# Substitutions in a nanobody modelled against Unc-45 myosin chaperone A

The target is rodent Unc-45 myosin chaperone A, a protein that helps myosin fold, and the sequence used here may cover just one domain of it. The site is a helical surface where small and hydrophobic residues lie among charged and polar ones.

Target sequence: MTASSAEQLRKEGNELFKCGDYEGALTAYTQALDLGATPQDRAVLHRNRAACHLKLEEYEKAETEASKAVLTLETGVPSPTSV

Starting nanobody (VHH, 126 residues): QVQLQESGGGLVQAGGSLRLSCAASGGILLIFRMAWFRQAPGKAREFAAGIRWGDGGTDYEDSVKGRFTISRDNAKNTMYLQMNSLKPEDTAVYYCAAQVFVGDDDKPDPDDFLYWGKGTQVTVSS

The two are predicted to dock like this:
């Protein structure tokens, strides 16, 4: 079976999140990230992974994912930003 | 963890103005959007206004458009709600909330907001 698009996987993850299946949501968001979304879409995926980790009381992982969301936007912006 | 502290509520006559503040502290990088929700007596908590933390994009519930203005001060990590032309129907407890999760809905869903302030009372007398 062909894999669903990154947007469909994000929507699936959102449905799982709202049903309280945070580990299932993490899997869906990870699969969406593997499909190579735009920087803006990847930033949303990292943010939603952070929300999953917050619900799972995994605060350090949540902050790590939030940092990735911010970093993703910096590297995807056409400007001379250094690390 | 994000902590939110509201201030600026009070009693005001119809037609008057108030400015609410919400100071955010803690894990600021977690915040995608900050918003004001309000809960009138006997009603559900409802979205009033929100501002995306990254790009400053704003969104308003239809009943407050043109009367309320949301803004932020990035240096202070503080969100503001300027409320003009207040009506008795605006009487409510106003809650500051922070969203991490980005859902599919056009209107912000309270279930998507993981951090909440304790609320500040706004009372508009006729």
């Amino acid at each position: 079976m062909t894999a669903s698009s990154a947007e469909q996987l994000r929507k699936e993850g959102n449905e799982l999140f709202k049903c309280g299946d945070y580990e299932g949501a993490l899997t869906a968001y990870t699969q969406a990230l593997d499909l190579g979304a735009t920087p803006q879409d990847r930033a949303v995926l990292h943010r939603n992974r952070a929300a999953c980790h917050l619900k799972l009381e995994e605060y350090e992982k949540a902050e790590t994912e939030a940092s990735k969301a911010v970093l993703t936007l910096e590297t995807g912006v056409p400007s001379p930003t250094s690390v | 963890q994000v902590q939110l502290q509201e201030s600026g509520g009070g009693l005001v006559q119809a037609g008057g103005s108030l400015r609410l503040s919400c100071a955010a502290s803690g894990g600021i990088l977690l915040i995608f959007r900050m918003a004001w929700f309000r809960q009138a007596p006997g009603k559900a908590r409802e979205f009033a206004a929100g501002i995306r933390w990254g790009d400053g994009g704003t969104d308003y519930e239809d009943s407050v458009k043109g009367r309320f203005t949301i803004s932020r001060d990035n240096a202070k990590n503080t969100m503001y709600l300027q409320m003009n032309s207040l009506k008795p129907e605006d009487t409510a407890v106003y809650y500051c909330a922070a969203q991490v999760f980005v859902g599919d809905d056009d209107k912000p869903d309270p279930d998507d907001f993981l951090y909440w302030g304790k609320g500040t009372q706004v009372t508009v007398s006729s």

Residues are numbered sequentially along each chain, with no antibody numbering scheme. In the starting model, the binder's CDR1 loop lies against target Arg47 and Ala62, while CDR3 runs from target Arg10, Asn14 and Phe17 across to Asn48, Ala51 and Leu54.

Every structure and binding outcome here is computed, and none is measured. Each design makes one substitution in the parent, meaning the best design so far, and is compared with it.

## L29R

L29R in CDR1 gives a predicted gain. The binder's Leu29 engages the target only through a backbone hydrogen bond to Arg47. Arginine keeps that bond, lies against target Ala66 and Val70, and hydrogen bonds to Ser67. Its long aliphatic stem and polar tip probably suit this mixed patch, reaching surface that leucine leaves unused. This design becomes the parent.

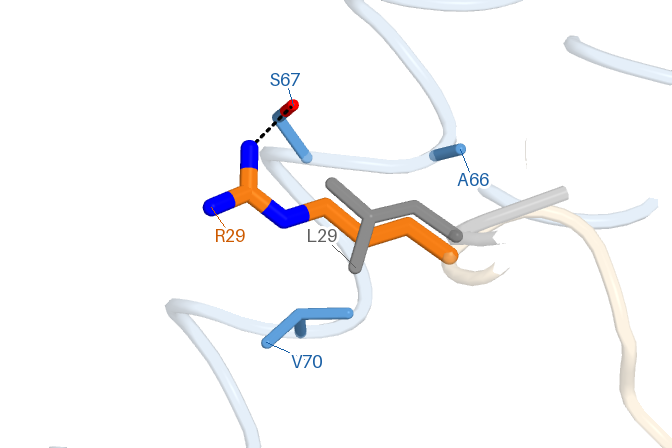
L29R beside target Ala66, Ser67 and Val70, with the old side chain in gray, the new one in orange and target residues in blue. The close-ups each come from a single predicted structure, whose polar contacts are dashed; some don't hold up in repeat predictions, and the text doesn't count them.

## L114A

A predicted gain follows from L114A in CDR3. The binder's Leu114 rests on target Ala51 and Leu54, whereas alanine only grazes Leu54. Elsewhere, binder Arg29 settles against target Ser67. Giving up hydrophobic contact is not an obvious way to improve, though less bulk here may let the loops seat more comfortably. Ala114 is carried forward with Arg29.

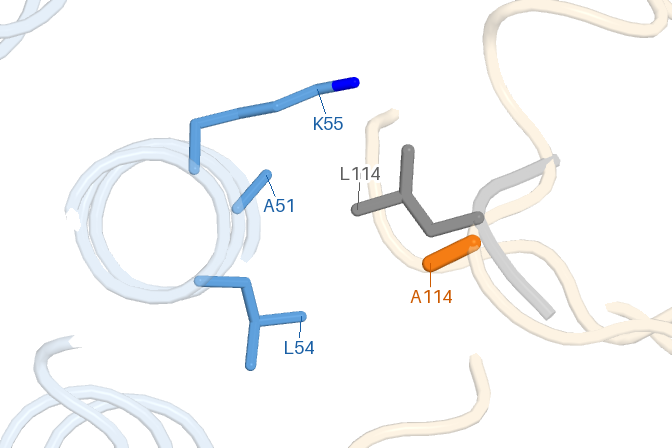
L114A near target Ala51, Leu54 and Lys55.

## F101S

F101S in CDR3 brings a large predicted loss. In the parent, the ring of binder Phe101 nestles among target Asn14, Phe17, Lys18, Asn48 and Ala51. With serine, the nanobody can no longer be placed reliably on the target, so there are no new contacts to interpret. A small polar side chain presumably leaves this largely ring-sized space unfilled. The parent keeps Phe101.

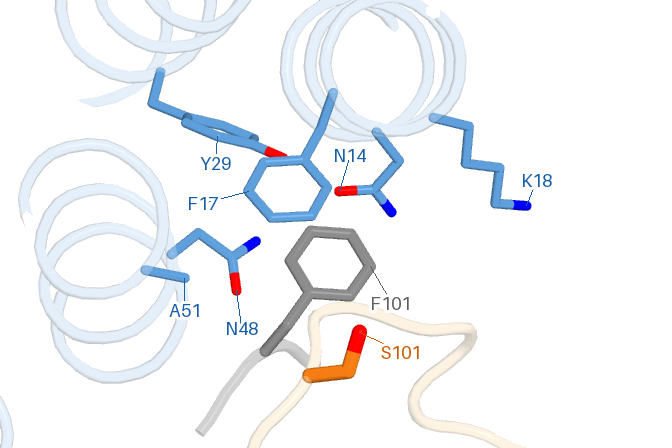
F101S among target Asn14, Phe17, Lys18, Tyr29, Asn48 and Ala51.

## R29G

With R29G, the predicted loss is large. Glycine retains the backbone hydrogen bond to target Arg47 but gives up arginine's hold on Ser67 and Val70. Binder Leu30 also leaves target Ala62 and Glu63, and framework Gln1 leaves target Tyr59. Removing the side chain, and adding glycine's flexibility, appears to loosen this whole edge of the interface. Arg29 stays.

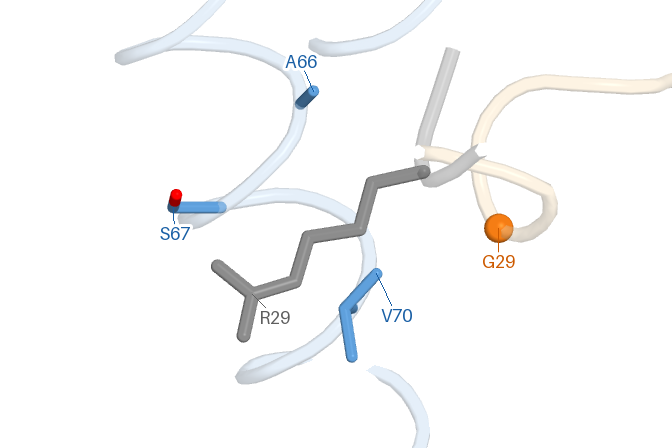
R29G beside target Ala66, Ser67 and Val70.

## F32L

F32L in CDR1 results in a large predicted loss. Leucine still touches target Arg47, as phenylalanine does, but its neighbours shift. Binder Arg29 gains a salt bridge to target Glu63 while losing its backbone bond to Arg47 and its contact with Val70, and binder Leu30 parts from Glu63. A flat ring may support arginine's planar end, and so the surrounding loop, better than a branched chain does. The parent is unchanged.

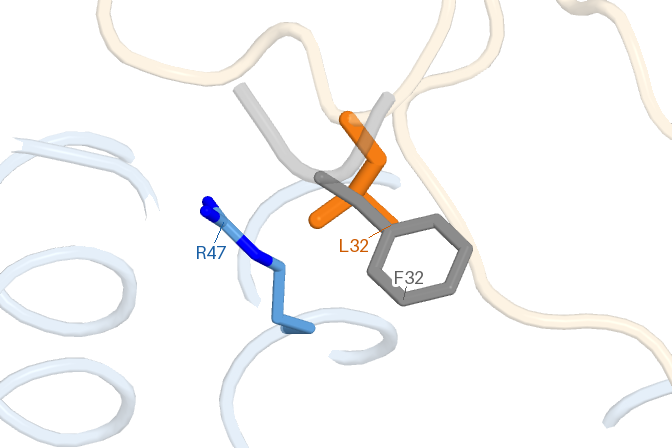
F32L next to target Arg47.

## F101L

The model assigns F101L a large predicted loss. As with serine, no trustworthy arrangement of the complex emerges. Leucine is hydrophobic, but it is smaller than phenylalanine and has no flat face to offer target Phe17 and the residues around it. Hydrophobicity alone therefore seems insufficient at binder position 101, and leucine is discarded.

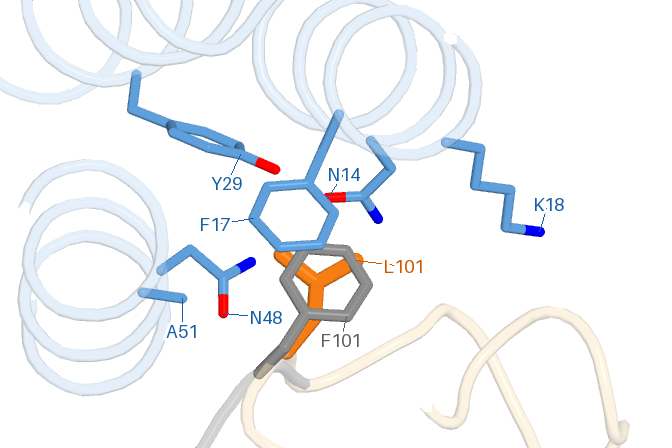
F101L among target Asn14, Phe17, Lys18, Tyr29, Asn48 and Ala51.

## F32Y

F32Y produces a large predicted gain. The binder's ring lies against target Arg47 both before and after, and the added hydroxyl makes no new hydrogen bond to the target, so the contacts do not explain the size of the effect. One possibility is that tyrosine's electron-rich ring pairs more favorably with the positively charged arginine. The parent now carries Arg29, Tyr32 and Ala114.

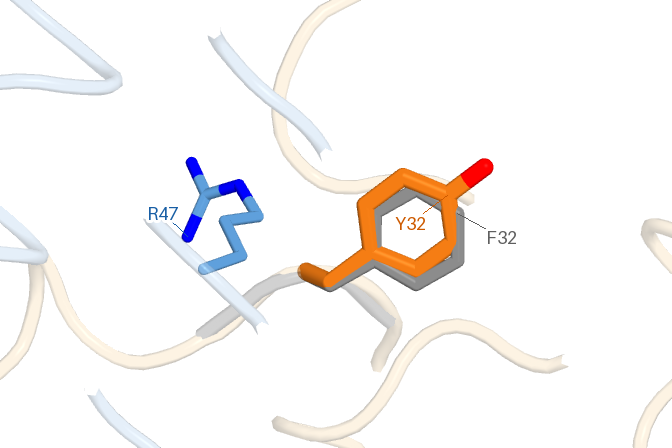
F32Y next to target Arg47.

## L30F

A large predicted loss accompanies L30F in CDR1. The binder's Leu30 fits against target Leu54, Ala62, Glu63 and Ala66, with its backbone bonded to Arg47. Phenylalanine preserves most of this but trades Leu54 for Ala50. That small exchange hardly accounts for the result, although a rigid ring may fit between these helices less well than a compact branched chain. Leu30 is retained.

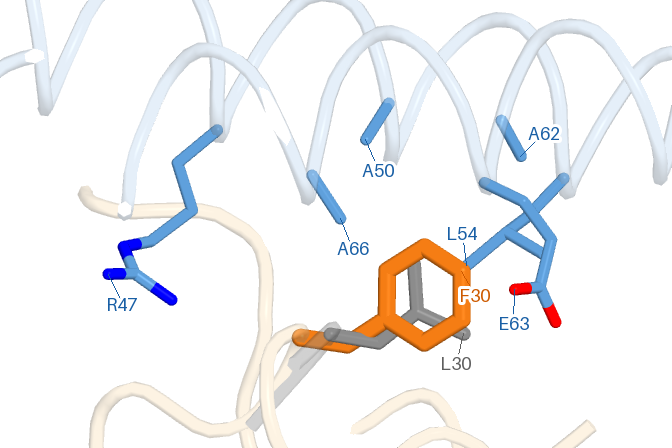
L30F among target Arg47, Ala50, Leu54, Ala62, Glu63 and Ala66.

## F101W

F101W comes out as a predicted loss. Tryptophan maintains phenylalanine's contacts with target Asn14, Phe17, Lys18, Asn48 and Ala51 and adds a hydrogen bond to the target's Tyr29. Binder Asp104 also comes to rest against target Asn14. The contacts alone would suggest an improvement, so the cost may lie in accommodating the larger ring. It does less harm than serine or leucine, but the parent keeps phenylalanine.

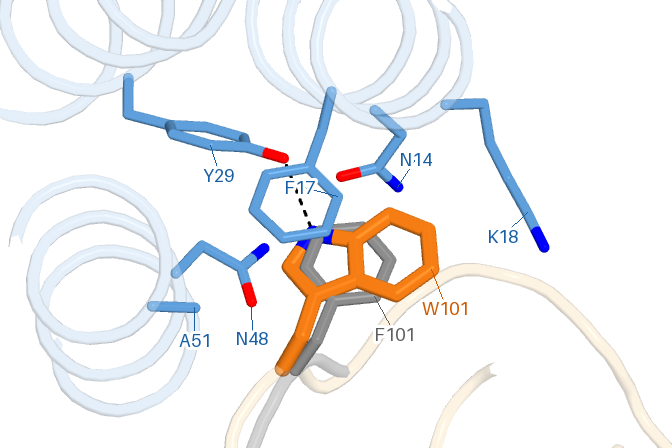
F101W among target Asn14, Phe17, Lys18, Tyr29, Asn48 and Ala51.

## G103E

For G103E in CDR3, the outcome is a predicted loss. The backbone of binder Gly103 hydrogen bonds to target Arg10, and glutamate replaces this with a salt bridge to target Lys18. Glycine can adopt backbone angles that other residues resist, and it may need them to reach Arg10. The new charge pair apparently does not compensate, and Gly103 remains.

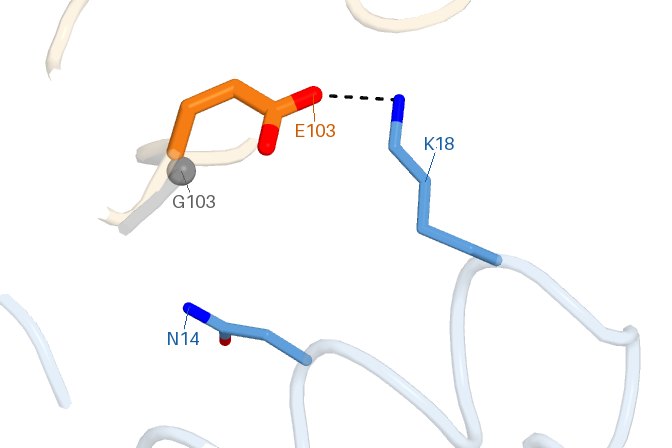
G103E near target Asn14 and Lys18.

## D104N

D104N in CDR3 leaves predicted binding essentially unchanged. In the current parent, binder Asp104 hydrogen bonds to target Asn14, and asparagine does the same. The two side chains are nearly identical in shape, which suggests that the negative charge contributes little here. With no advantage to the substitution, the parent keeps Asp104.

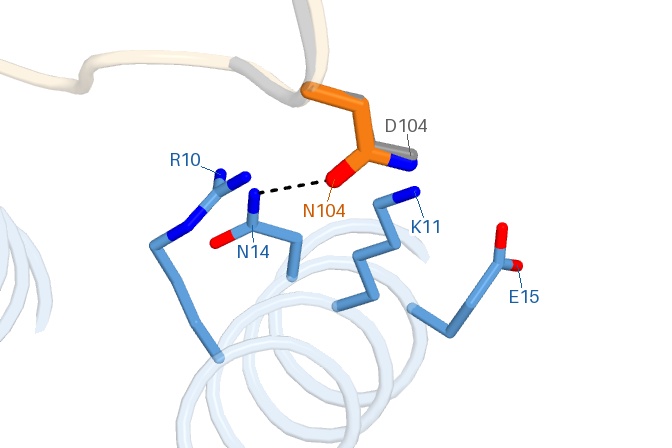
D104N near target Arg10, Lys11, Asn14 and Glu15.

## V102A

Trimming CDR3 with V102A causes a large predicted loss. The binder's Val102 presses against target Val44 and Arg47, while alanine keeps only the backbone hydrogen bond to Asn48. In CDR1, binder Arg29 and Leu30 both lose their backbone bonds to Arg47, and Leu30 loses touch with target Glu63. Valine may help hold Arg47 where CDR1 can meet it, coupling the two loops. Val102 stays in place.

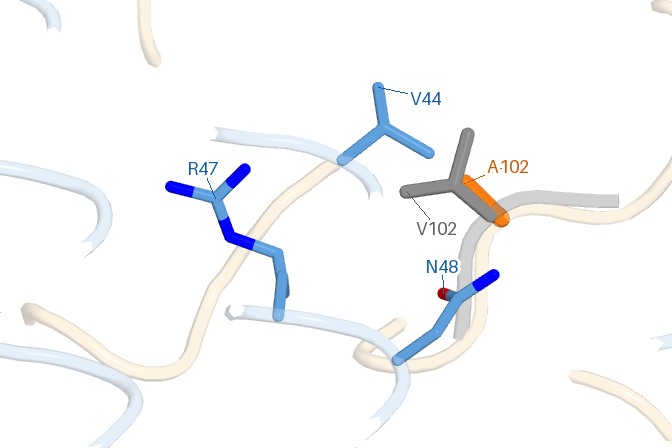
V102A beside target Val44, Arg47 and Asn48.

## F101S

F101S, this time in the parent containing Tyr32, again gives a large predicted loss. Without the ring that sits among target Asn14, Phe17, Lys18, Asn48 and Ala51, the binder's position on the target becomes uncertain once more. The improvement in CDR1 evidently cannot make up for removing it, and the parent is retained.

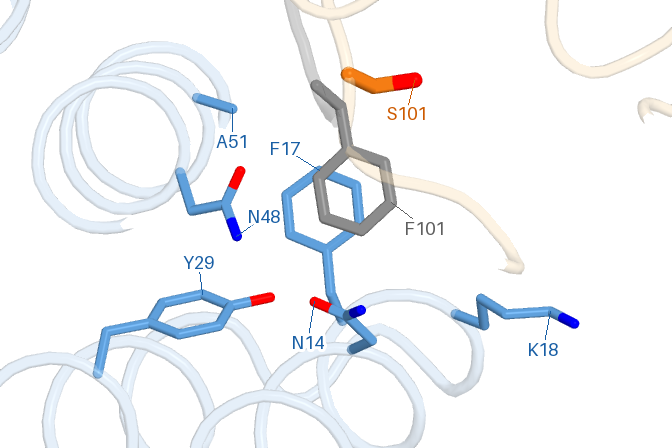
F101S shown with target Asn14, Phe17, Lys18, Tyr29, Asn48 and Ala51.

## Y32Q

Y32Q registers a large predicted loss. Glutamine stays in contact with target Arg47 and adds a hydrogen bond to Asn48. However, the backbones of binder Arg29 and Leu30 let go of Arg47, and Arg29 no longer leans on target Ser67. Leucine at this position also disturbs CDR1, so the likely requirement is an aromatic ring, which an extra hydrogen bond does not replace. Tyr32 is kept.

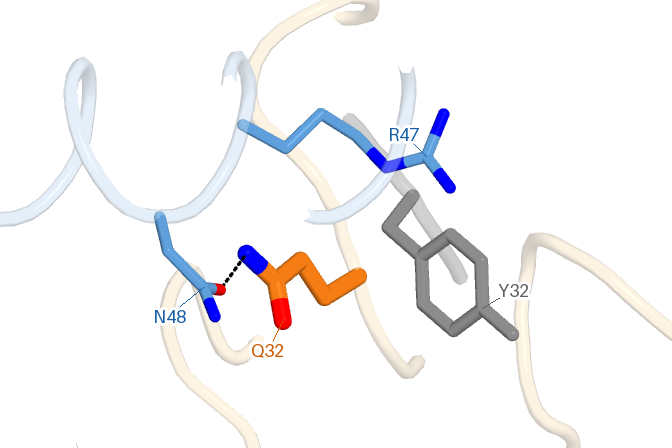
Y32Q next to target Arg47 and Asn48.

## D104S

The substitution D104S yields a predicted loss. Serine still hydrogen bonds to target Asn14, and binder Gln1 even gains a backbone bond to target Glu63, so the contacts offer no clear cause. Since asparagine is tolerated, the reach or shape it shares with aspartate may matter more than charge. Asp104 remains in the parent.

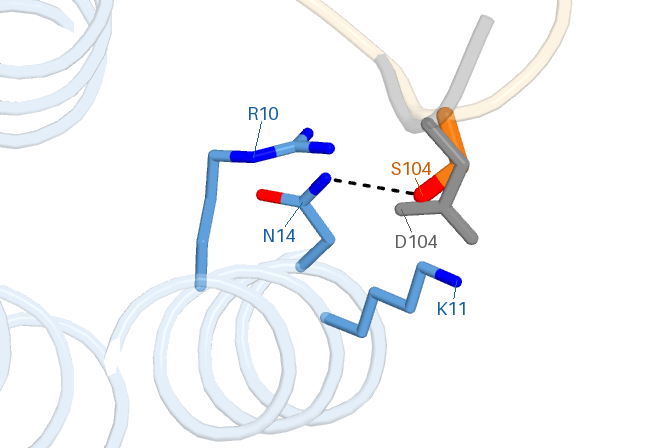
D104S near target Arg10, Lys11 and Asn14.

## L30W

L30W leads to a large predicted loss. Tryptophan keeps the backbone bond to target Arg47 and touches Glu63 and Ala66, but it loses leucine's contacts with Leu54 and Ala62. Neighbouring binder Arg29 is also dislodged from Arg47, Ala66 and Val70. Together with the phenylalanine result, this points to a space poorly suited to bulky rings. The parent keeps Leu30.

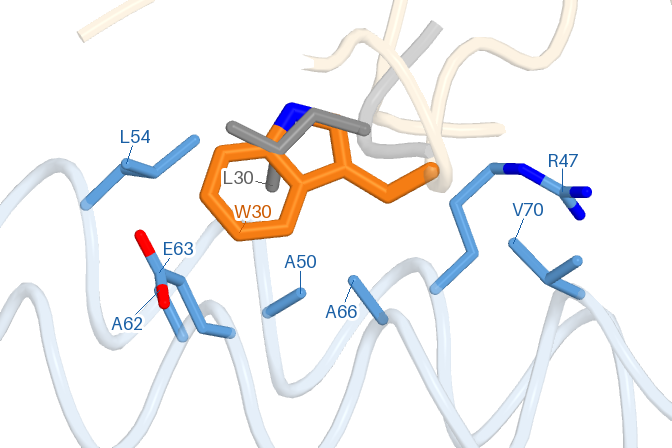
L30W among target Arg47, Ala50, Leu54, Ala62, Glu63, Ala66 and Val70.

## F101M

With F101M comes a large predicted loss. Methionine reaches target Asn14, Phe17, Asn48 and Ala51 but misses Lys18. Elsewhere, binder Asp104 settles against target Asn14, and binder Arg29 loses contact with target Ala66. A flexible chain can apparently enter this space without filling it as a rigid ring does, consistent with tryptophan being the least costly replacement. Phe101 is retained.

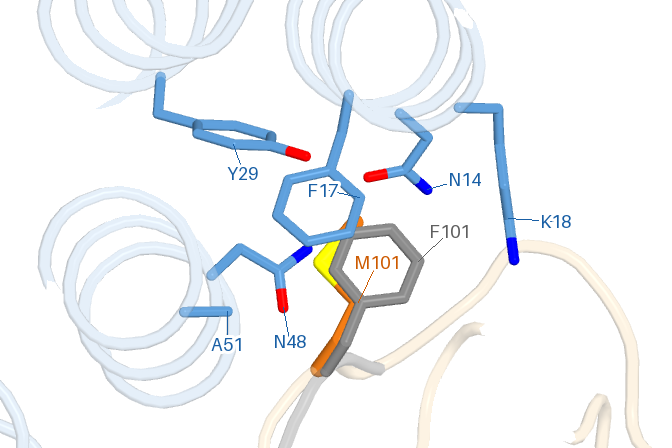
F101M among target Asn14, Phe17, Lys18, Tyr29, Asn48 and Ala51.

## L29R/F32Y/L114A

The best design overall is L29R/F32Y/L114A. It shows a large predicted gain over the starting nanobody, and its interface is modelled with confidence.

Final sequence: QVQLQESGGGLVQAGGSLRLSCAASGGIRLIYRMAWFRQAPGKAREFAAGIRWGDGGTDYEDSVKGRFTISRDNAKNTMYLQMNSLKPEDTAVYYCAAQVFVGDDDKPDPDDFAYWGKGTQVTVSS

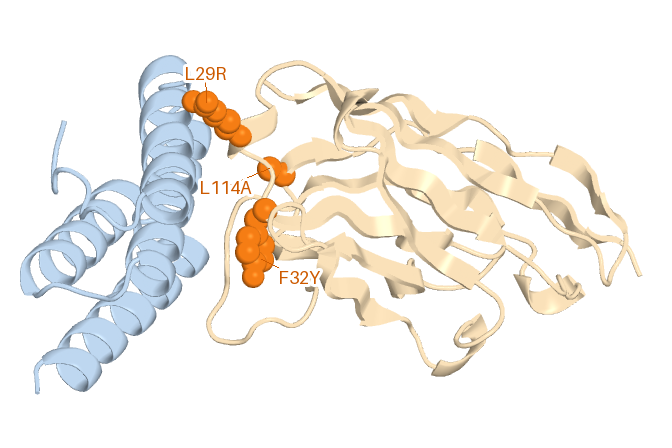
The whole final complex, with the target in pale blue, the binder in pale orange and the side chains changed by L29R/F32Y/L114A as orange spheres.

## What this target wants from a binder

The predictions favor an interface built on two features of the target: the hollow lined by Asn14, Phe17, Lys18, Asn48 and Ala51, and the side chain of Arg47. For the hollow, they favor phenylalanine at binder position 101, ahead of a larger ring and well ahead of non-aromatic residues. Around Arg47, they favor an aromatic residue at binder position 32, preferably tyrosine, along with valine at 102 and backbone hydrogen bonds from 29 and 30.

Binder position 29 does best with arginine, long enough to reach target Ala66, Ser67 and Val70, and position 30 with a compact leucine. Glycine is preferred at 103, aspartate or asparagine at 104, and alanine over leucine at 114. Binder Val100 and Tyr115 against target Leu54, and the salt bridges from binder Asp109 and Asp112 to target Lys18, also feature in the final model, though their importance is untested.

The predictions argue against bulky rings at binder position 30, removing the rings at 32 or 101, and shortening the side chains at 29, 102 or 104. They also caution against trading an established fit for a new hydrogen bond or salt bridge, since several designs gain such a contact and still show a predicted loss.